The target is a PAC2 family protein from Brevibacterium. Its site is mostly helical, with a hydrophobic stretch bordered by charged side chains and loops.

Target sequence: MSFLPSGPGRLVVIAFEGWNDAGEAAVDTARHLVAVWGLQGRTLFSGDDYFDMTFIRPVLTRDADGPHIEWPGCTTHTGTVPGTGLEIEVIIGTEPSYRWQEYIGRVRERLTEGDRVVLLGSLLADVTHTRPLPVSTTAEDPELAAEPEIERSEYTGPVGILGVLATTLAEAGLPTVSQWVAVPAYAASSPSPKAVLAMLGAFEDLTGLVVDQHELVDEARAWETGTDALVDSDEDLAEHVARIEGMTDATELPQASGEAIAREFERYLDRRRRED

Starting minibinder, 93 residues: SLRERIEKSFDRFYEIIKLFEAGKDEEFGKEFRKLMADMAKEFSEDLYLDIAEFSVYYLYKNYSLDEEDFSNLGIDLKEILGDDFDFDDLKNR

The predicted pose of the binder on its target:
Amino acid sequence: MSFLPSGPGRLVVIAFEGWNDAGEAAVDTARHLVAVWGLQGRTLFSGDDYFDMTFIRPVLTRDADGPHIEWPGCTTHTGTVPGTGLEIEVIIGTEPSYRWQEYIGRVRERLTEGDRVVLLGSLLADVTHTRPLPVSTTAEDPELAAEPEIERSEYTGPVGILGVLATTLAEAGLPTVSQWVAVPAYAASSPSPKAVLAMLGAFEDLTGLVVDQHELVDEARAWETGTDALVDSDEDLAEHVARIEGMTDATELPQASGEAIAREFERYLDRRRRED
Amino acid sequence: SLRERIEKSFDRFYEIIKLFEAGKDEEFGKEFRKLMADMAKEFSEDLYLDIAEFSVYYLYKNYSLDEEDFSNLGIDLKEILGDDFDFDDLKNR
């Protein structure tokens, strides 16, 4: 069964810049959905009540009307997934410095019964750029975690805003799933299009939607080739990568099954048909 | 069912990929060619070509194998996918 609302509810995708966004993979995935689906954006809220501006600086931009200050905040993007009747909202925010409970409350107020929520996050891990990047799909709700593709979250420890939101929404009875892509720690200083591509695949598996990949496959290859060059130029890094490649744990992730590959095959055929 | 047969072929594909991940390039090439030959006998020509094309695309997408890499692994893409196969066209999928 796909993780889509069966009634008048919407699919809601949420990502935050900050601690839960290694290599900008989660926010870039959300931005990709906004772009390919032509979603209309607007400020949900912004302002200096939530952010330490010495750490999260506003951005000066310029257009024909002159200079503008873009404050950190939370934006929302709404529309319908093309070729379907599915209503979607994509929320992209900045992890707050202050008043987390109020901030979460304002995000929560966007959500209604019938909505299905997908939280996107990325983390640094001992993975290599030479392998498919793993994505885990978890839920705090035990009934959701009973599904074969969804694991129960067992994390204990410090959390960022995404972890707080996941717990808050589960306690409110809203169906909520978290997807987390692993990003190589040694290659996280720049955007990772391979991580975005991996997240899209897991998102497609979860929802049954087909998302236009645009140039991500070529960008992921260019990123991998550039990372190869970085690794080749640094003997200590090359030894580190080789050590990780020698570990068997990296090859046991769920999305590397024959069933998972067959789902990707079906999506490949669907994308080819749409291009014809 | 047909879906189950396709899934079994991809289970085998997944196991063969482990050879590549282990640096066993010659064994990977041999097993990949054998898998293609077995699928060509298992499925209709149209379905075989779709599965084989996707398998090549999957390796390009997830393991960065380009046309030269397949050749270095002993895999003749025109033999597998036909003389009209164009790798540049595949890359745009």
């Amino acid at each position: 069964m796909s993780f889509l609302p069966s009634g008048p509810g919407r699919l809601v995708v949420i990502a935050f810049e900050g601690w839960n966004d290694a290599g900008e993979a989660a926010v870039d995935t959300a931005r990709h959905l906004v772009a390919v689906w032509g979603l209309q954006g607007r400020t949900l809220f912004s302002g200096d009540d939530y952010f330490d501006m010495t750490f999260i600086r506003p951005v000066l931009t310029r257009d024909a009307d002159g200079p503008h200050i873009e404050w950190p905040g939370c934006t929302t993007h709404t529309g319908t997934v093309p070729g379907t009747g599915l209503e979607i909202e994509v929320i992209i925010g900045t992890e707050p410095s202050y008043r987390w409970q109020e901030y979460i409350g304002r995000v929560r107020e966007r959500l209604t019964e019938g909505d299905r929520v997908v939280l996107l996050g990325s983390l640094l891990a001992d993975v290599t750029h030479t392998r498919p990047l793993p994505v885990s799909t978890t839920a705090e709700d035990p009934e959701l975690a009973a599904e074969p593709e969804i694991e129960r979250s067992e994390y204990t420890g410090p959390v960022g805003i995404l972890g707080v939101l996941a717990t808050t929404l589960a306690e409110a009875g809203l169906p909520t799933v978290s997807q987390w892509v692993a990003v190589p720690a040694y290659a996280a200083s720049s955007p990772s299009p391979k991580a975005v591509l991996a997240m899209l695949g897991a998102f497609e598996d979860l929802t049954g939607l087909v998302v236009d990949q645009h140039e991500l496959v070529d960008e992921a290859r260019a990123w991998e080739t550039g990372t190869d060059a970085l690794v080749d130029s640094d003997e200590d890094l090359a030894e580190h990568v080789a050590r990780i490649e020698g570990m068997t744990d990296a090859t046991e992730l769920p999305q590397a099954s024959g069933e998972a590959i067959a789902r990707e095959f079906e999506r490949y055929l669907d994308r080819r048909r749409r291009e014809d | 069912s047909l879906r189950e047969r396709i899934e079994k072929s991809f289970d085998r594909f997944y196991e063969i990929i482990k050879l590549f991940e282990a640096g066993k390039d010659e064994e990977f090439g041999k097993e990949f060619r054998k898998l293609m030959a077995d699928m060509a006998k298992e499925f209709s020509e149209d379905l075989y070509l779709d599965i084989a094309e996707f398998s090549v695309y999957y390796l390009y997408k997830n393991y960065s194998l380009d046309e030269e890499d397949f050749s270095n692994l002993g895999i003749d893409l025109k033999e597998i996918l036909g003389d009209d196969f164009d790798f540049d066209d595949l890359k745009n999928r």

Every structure and outcome here is computed, not measured. Initially, binder helices 1 and 3 lie against target Ile261, Phe265 and Tyr268. Each variant is made from the template, the best design so far. Residues belong to the binder unless marked as the target's.

Problem: What follows from lysine in place of Tyr14, lysine in place of Glu45 and leucine in place of Ile51?

Solution: Predicted affinity rises, and this becomes the template. In helix 1, Tyr14 hydrogen-bonds to the backbone of target Thr251, whereas lysine only grazes target Glu252, Ala256 and Ile261; its charge may suit this acidic neighborhood. In helix 3, leucine keeps isoleucine's contact with target Phe265, now joined by Leu47, while position 45 makes no lasting contact. No single edit can take the credit.

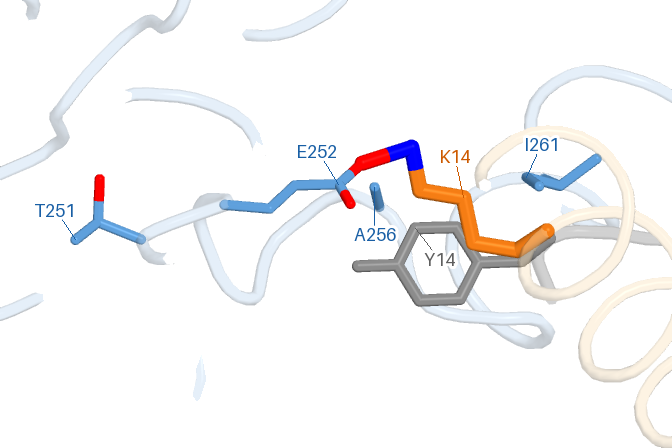
Lysine (new, orange) in place of Tyr14 (old, gray), with target Thr251, Glu252, Ala256 and Ile261 (blue). In every panel, a dashed line is a polar contact in that particular model; the discussion ignores those that don't recur across predictions.

Problem: What about glutamate in place of Ser71 and tryptophan in place of Arg93?

Solution: The variant outperforms the template in silico, and both edits stay. The terminal Arg93 sits near target Arg272, a like charge. Tryptophan gives up a hydrogen bond to target Tyr268 but lies against target Tyr268, Arg271, Arg272 and Glu275, plausibly trading repulsion for packing. Position 71 is off the interface.

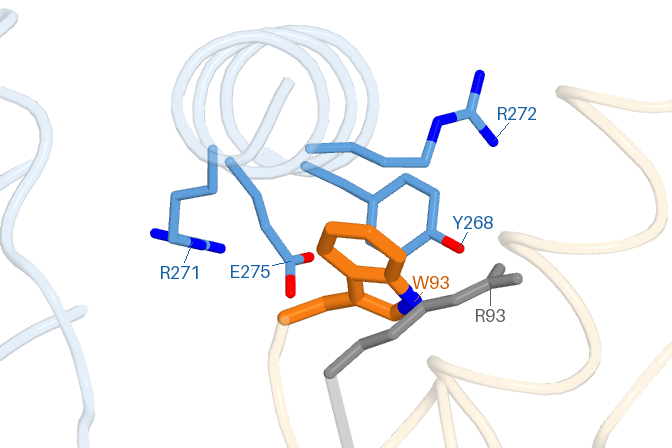
Tryptophan in place of Arg93, with target Tyr268, Arg271, Arg272 and Glu275.

Problem: How does the binder fare with alanine in place of Tyr60 and glycine in place of Ser64?

Solution: The predicted effect is positive, so both carry forward. Around the end of helix 3, Tyr60's hydrogen bond to target Asp218 disappears, as do Ser64's to target Arg221 and Glu224. Backbone hydrogen bonds appear between Asn62 and target Lys194, and between Trp93 and target Gln213. Smaller residues may let this region settle more comfortably.

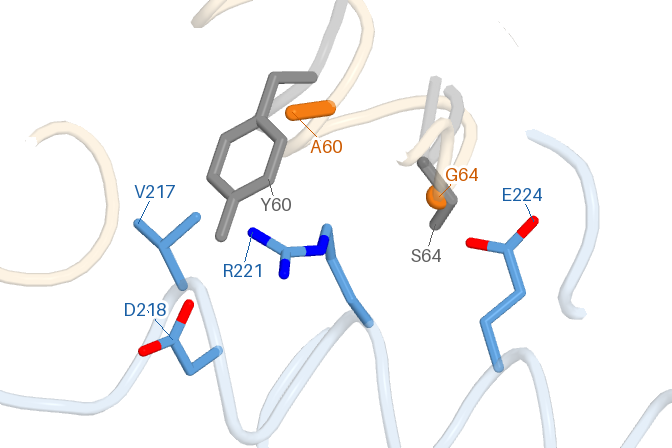
Alanine in place of Tyr60 and glycine in place of Ser64, with target Val217, Asp218, Arg221 and Glu224.

Problem: What does arginine in place of Val56 do?

Solution: It is predicted to be beneficial and joins the template. Neither side chain steadily touches the target, so the effect is presumably indirect. Nearby in helix 3, Tyr57 gains contact with target Val217, while Glu53 loses its polar links to target Tyr268 and Arg272.

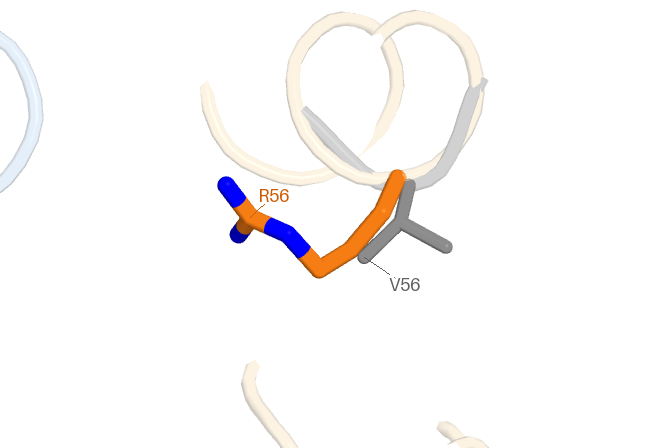
Arginine in place of Val56, with no target residue near enough to draw.

Problem: What comes of serine in place of Asp11, arginine in place of Lys14 and glutamate in place of Lys45?

Solution: The combination is predicted to be neutral, and the template stands. Serine loses Asp11's hydrogen bond to the backbone of target Gly258, while arginine stays positive and rests more fully on target Ala256. These changes may offset each other.

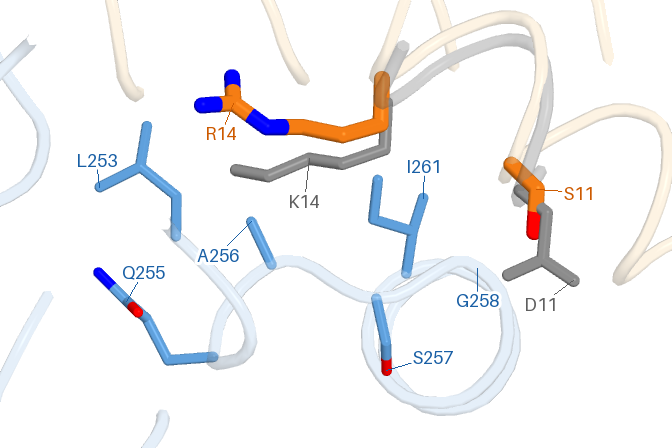
Arginine in place of Lys14 and serine in place of Asp11, with target Ala256, Gly258 and Ile261.

Problem: And methionine in place of Glu21, asparagine in place of Lys24 and tyrosine in place of Leu90?

Solution: Predicted affinity falls sharply. Methionine preserves Glu21's contacts with target Arg131, and the other two positions have no stable target partner. Tyr57 leaves target Val217, but the contacts hardly explain so large a drop.

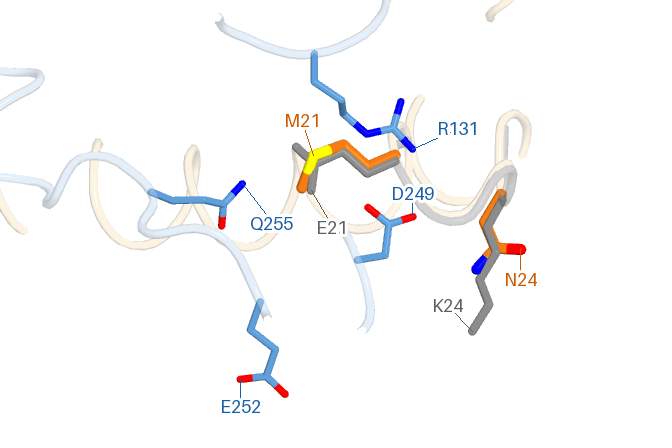
Methionine in place of Glu21 and asparagine in place of Lys24, with target Arg131 and Asp249.

Problem: What happens with glutamate in place of Asp11, threonine in place of Asp69 and tryptophan in place of Ile80?

Solution: This variant underperforms in silico. Glutamate retains the hydrogen bond to target Gly258 and adds packing there, so the interface offers no clear cause. Positions 69 and 80 lie outside it, where the edits might disturb the binder's own fold.

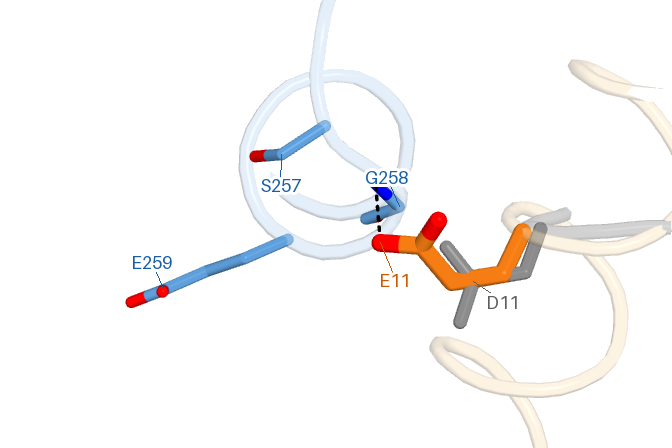
Glutamate in place of Asp11, with target Ser257, Gly258 and Glu259.

Problem: How about methionine in place of Leu51, tyrosine in place of Ala60 and glutamate in place of Asp83?

Solution: The predicted effect is negative. Tyr60 regains its old contacts, but Tyr57 loses target Val217 and Arg271, and Asn62 loses target Lys194. Bulk at 60 may therefore cost its neighbors their positions. Methionine, still on target Phe265, could also contribute, as could the noncontacting Glu83.

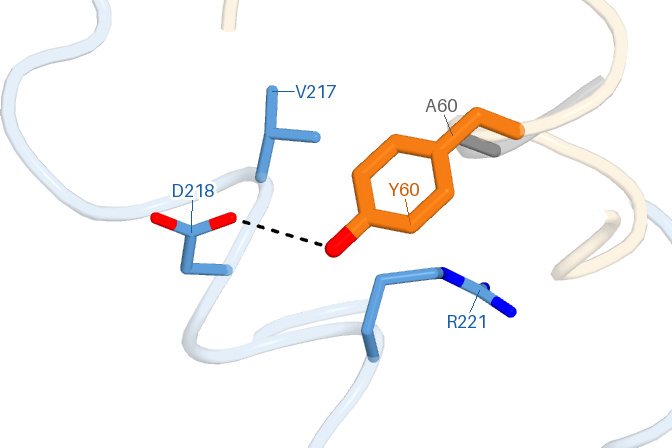
Tyrosine in place of Ala60, with target Val217, Asp218 and Arg221.

Problem: What would you expect from glutamine in place of Glu7, glycine in place of Lys14 and phenylalanine in place of Tyr58?

Solution: They are predicted to be strongly deleterious together. Glutamine removes a like charge beside target Glu259 but loosens the packing there. Phenylalanine keeps Tyr58's contacts with target Ile261 and Glu264, while Leu47, Tyr57 and Asn62 each lose packing. Glycine may destabilize helix 1, though its share cannot be separated.

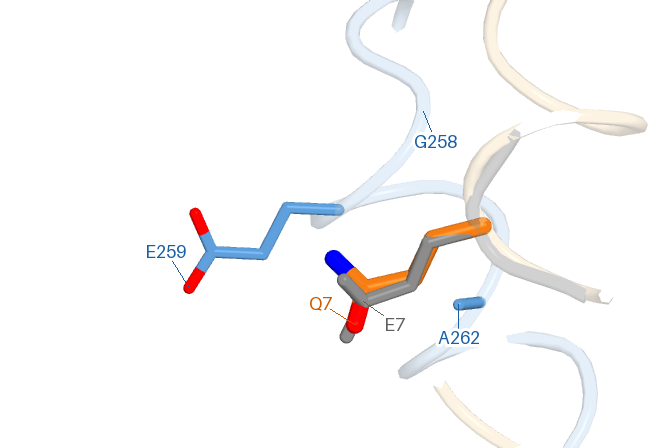
Glutamine in place of Glu7, with target Gly258, Glu259 and Ala262.

Problem: Where do asparagine in place of Glu7 and valine in place of Phe54 lead?

Solution: Predicted affinity falls steeply, and no reliable bound arrangement emerges. In the template, Glu7 rests on target Gly258 and Glu259, and Phe54 spans target Ile261, Glu264, Phe265 and Tyr268. Valine is probably too small to fill that central space.

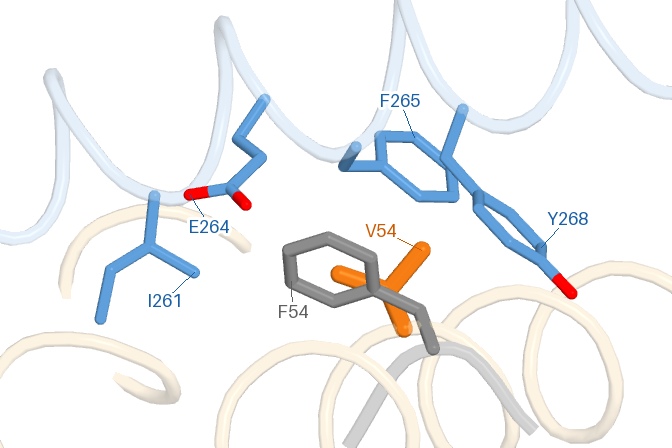
Valine in place of Phe54, with target Ile261, Glu264, Phe265 and Tyr268.

Problem: What of asparagine in place of Tyr57 and arginine in place of Gly64?

Solution: The pair greatly underperforms in silico. Tyr57 hydrogen-bonds to target Gln213 and Arg271 and lies against target Val217 and Tyr268; the shorter asparagine manages only a hydrogen bond to that tyrosine. Arginine's new salt bridges to target Glu224 and Asp228 apparently cannot compensate, and Glu21 also loses target Arg131.

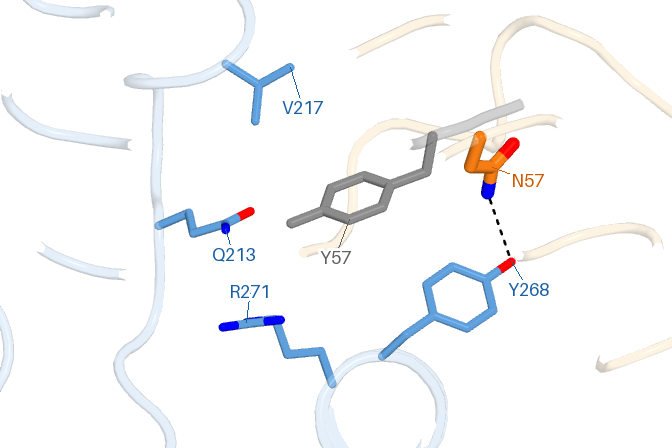
Asparagine in place of Tyr57, with target Gln213, Val217, Tyr268 and Arg271.

Problem: What results from glutamate in place of Phe10, valine in place of Asp50 and arginine in place of Tyr58?

Solution: The predicted effect is strongly negative, and the binder cannot be placed with confidence. In the template, Phe10 and Tyr58 both cover target Ile261, while Phe10 and Asp50 meet target Phe265. Replacing the rings with charges likely spoils this hydrophobic fit.

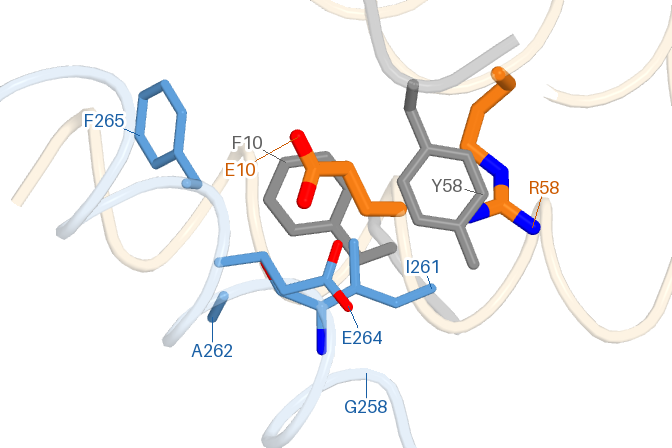
Glutamate in place of Phe10 and arginine in place of Tyr58, laid onto the template's pose, with target Ile261, Glu264 and Phe265.

Problem: How do methionine in place of Leu51 and glutamate in place of Asp66 compare with the template?

Solution: Predicted affinity falls. Methionine still meets target Phe265, and loop position 66 remains marginal, but Tyr57 slips from target Val217. Both variants carrying Met51 lose that contact, suggesting that leucine's shape fits better.

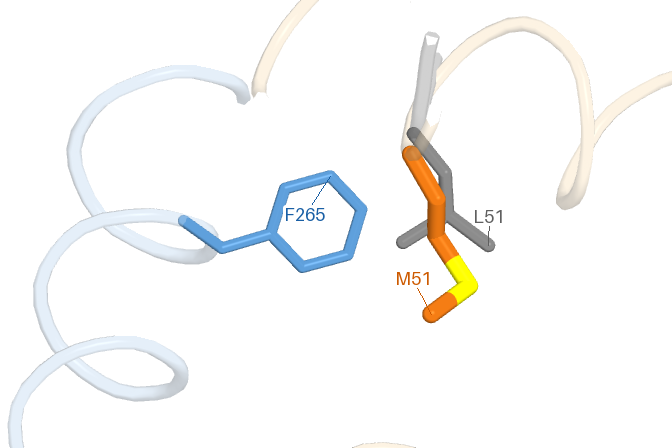
Methionine in place of Leu51, with target Phe265.

Problem: What changes with isoleucine in place of Leu51 and glutamine in place of Tyr58?

Solution: In silico, the variant underperforms by a wide margin. Isoleucine stays on target Phe265. Glutamine exchanges the ring's packing against target Ile261 and Glu264 for a hydrogen bond to the latter, probably a poor substitute for buried surface.

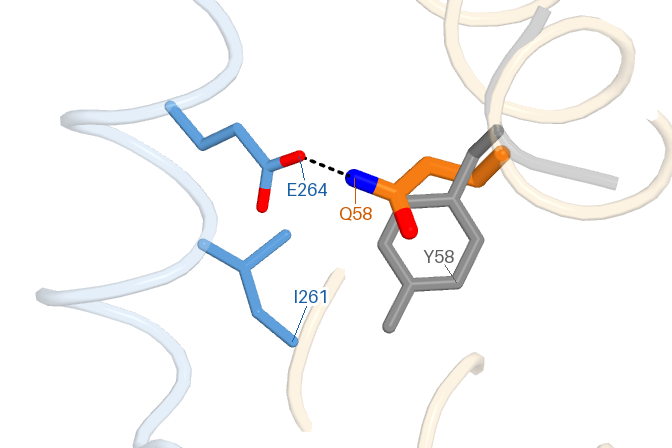
Glutamine in place of Tyr58, with target Ile261 and Glu264.

Problem: And serine in place of Asp50 with leucine in place of Tyr57?

Solution: This is predicted to be highly deleterious. Serine keeps target Phe265 but loses target Leu269. Leucine, lacking tyrosine's reach and hydroxyl, touches only target Tyr268, and Lys61's salt bridge to target Glu264 breaks. Hydrophobicity alone seems insufficient at 57.

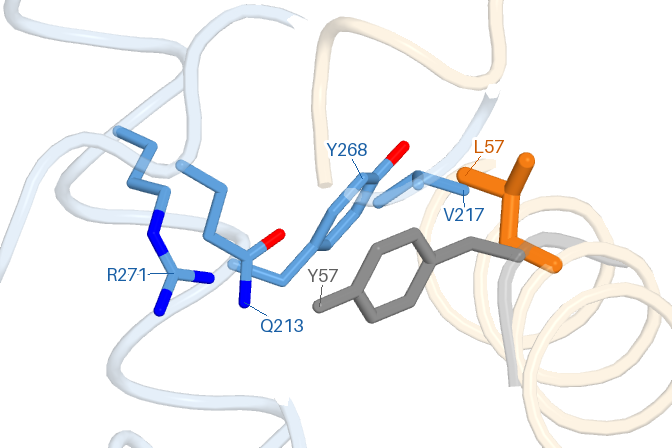
Leucine in place of Tyr57, with target Gln213, Val217, Tyr268 and Arg271.

Problem: What do glutamate in place of Lys14, tyrosine in place of Leu47 and lysine in place of Glu53 bring?

Solution: Their predicted effect is negative. Position 53 leaves target Tyr268 and puts a positive charge near target Arg272, a likely repulsion. Glu14 rests on target Ala256 but adds negative charge to an acidic region. Tyr47 maintains leucine's contact with target Phe265.

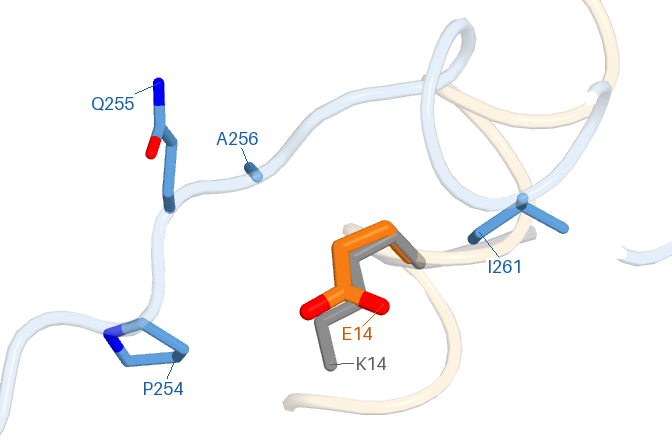
Glutamate in place of Lys14, with target Gln255, Ala256 and Ile261.

Problem: What is the effect of arginine in place of Lys61 and histidine in place of Tyr63?

Solution: Predicted affinity falls far, leaving no trustworthy model of the complex. In the template, Lys61 lies on target Leu197 and pairs with target Glu264, while Tyr63 covers target Pro132. Arginine's broader tip or histidine's smaller, more polar ring may fit poorly, but the cause is unresolved.

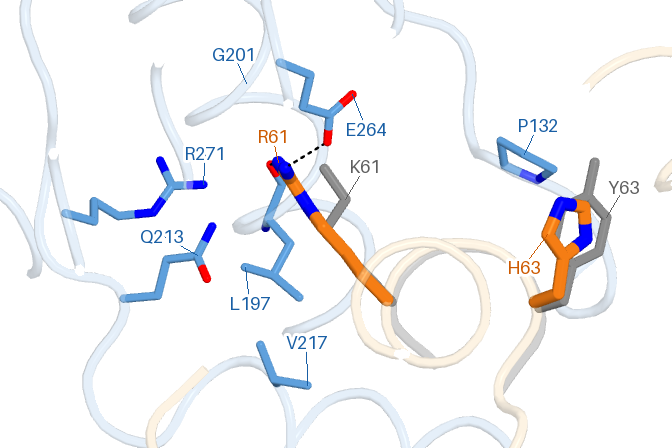
Arginine in place of Lys61 and histidine in place of Tyr63, with target Pro132, Leu197 and Glu264.

The best design overall is the template established by arginine in place of Val56. It also carries Lys14, Lys45, Leu51, Ala60, Gly64, Glu71 and Trp93. It far outperforms the start in silico, with a confidently predicted interface.

Final sequence: SLRERIEKSFDRFKEIIKLFEAGKDEEFGKEFRKLMADMAKEFSKDLYLDLAEFSRYYLAKNYGLDEEDFENLGIDLKEILGDDFDFDDLKNW

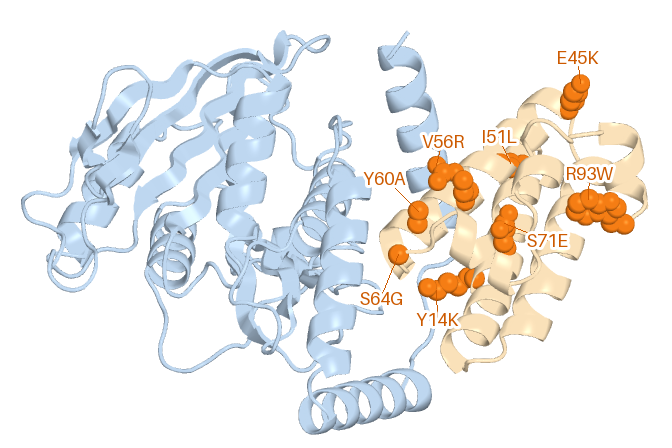
The final complex, with the target pale blue, the binder pale orange and side chains that differ from the start as orange spheres.

What, then, does this target want? The predictions favor aromatic rings at Phe10, Phe54 and Tyr58, supported by Leu47 and Leu51, over the patch around target Ile261 and Phe265. They favor tyrosine at 57, which both packs and hydrogen-bonds, lysine at 61 opposite target Glu264, and Tyr63 on target Pro132. At the rim, Arg3 pairs with target Glu266 and Glu21 meets target Arg131.

Because most edits come in groups, individual preferences are inferences. The predictions lean toward a positive residue at 14, small residues at 60 and 64, and tryptophan at 93, although its contacts are not a steady part of the final interface. Only arginine at 56 shows its predicted benefit in isolation. They disfavor shrinking or charging the central rings, methionine at 51, positive charge beside target Arg272, and new polar contacts gained at the expense of central packing.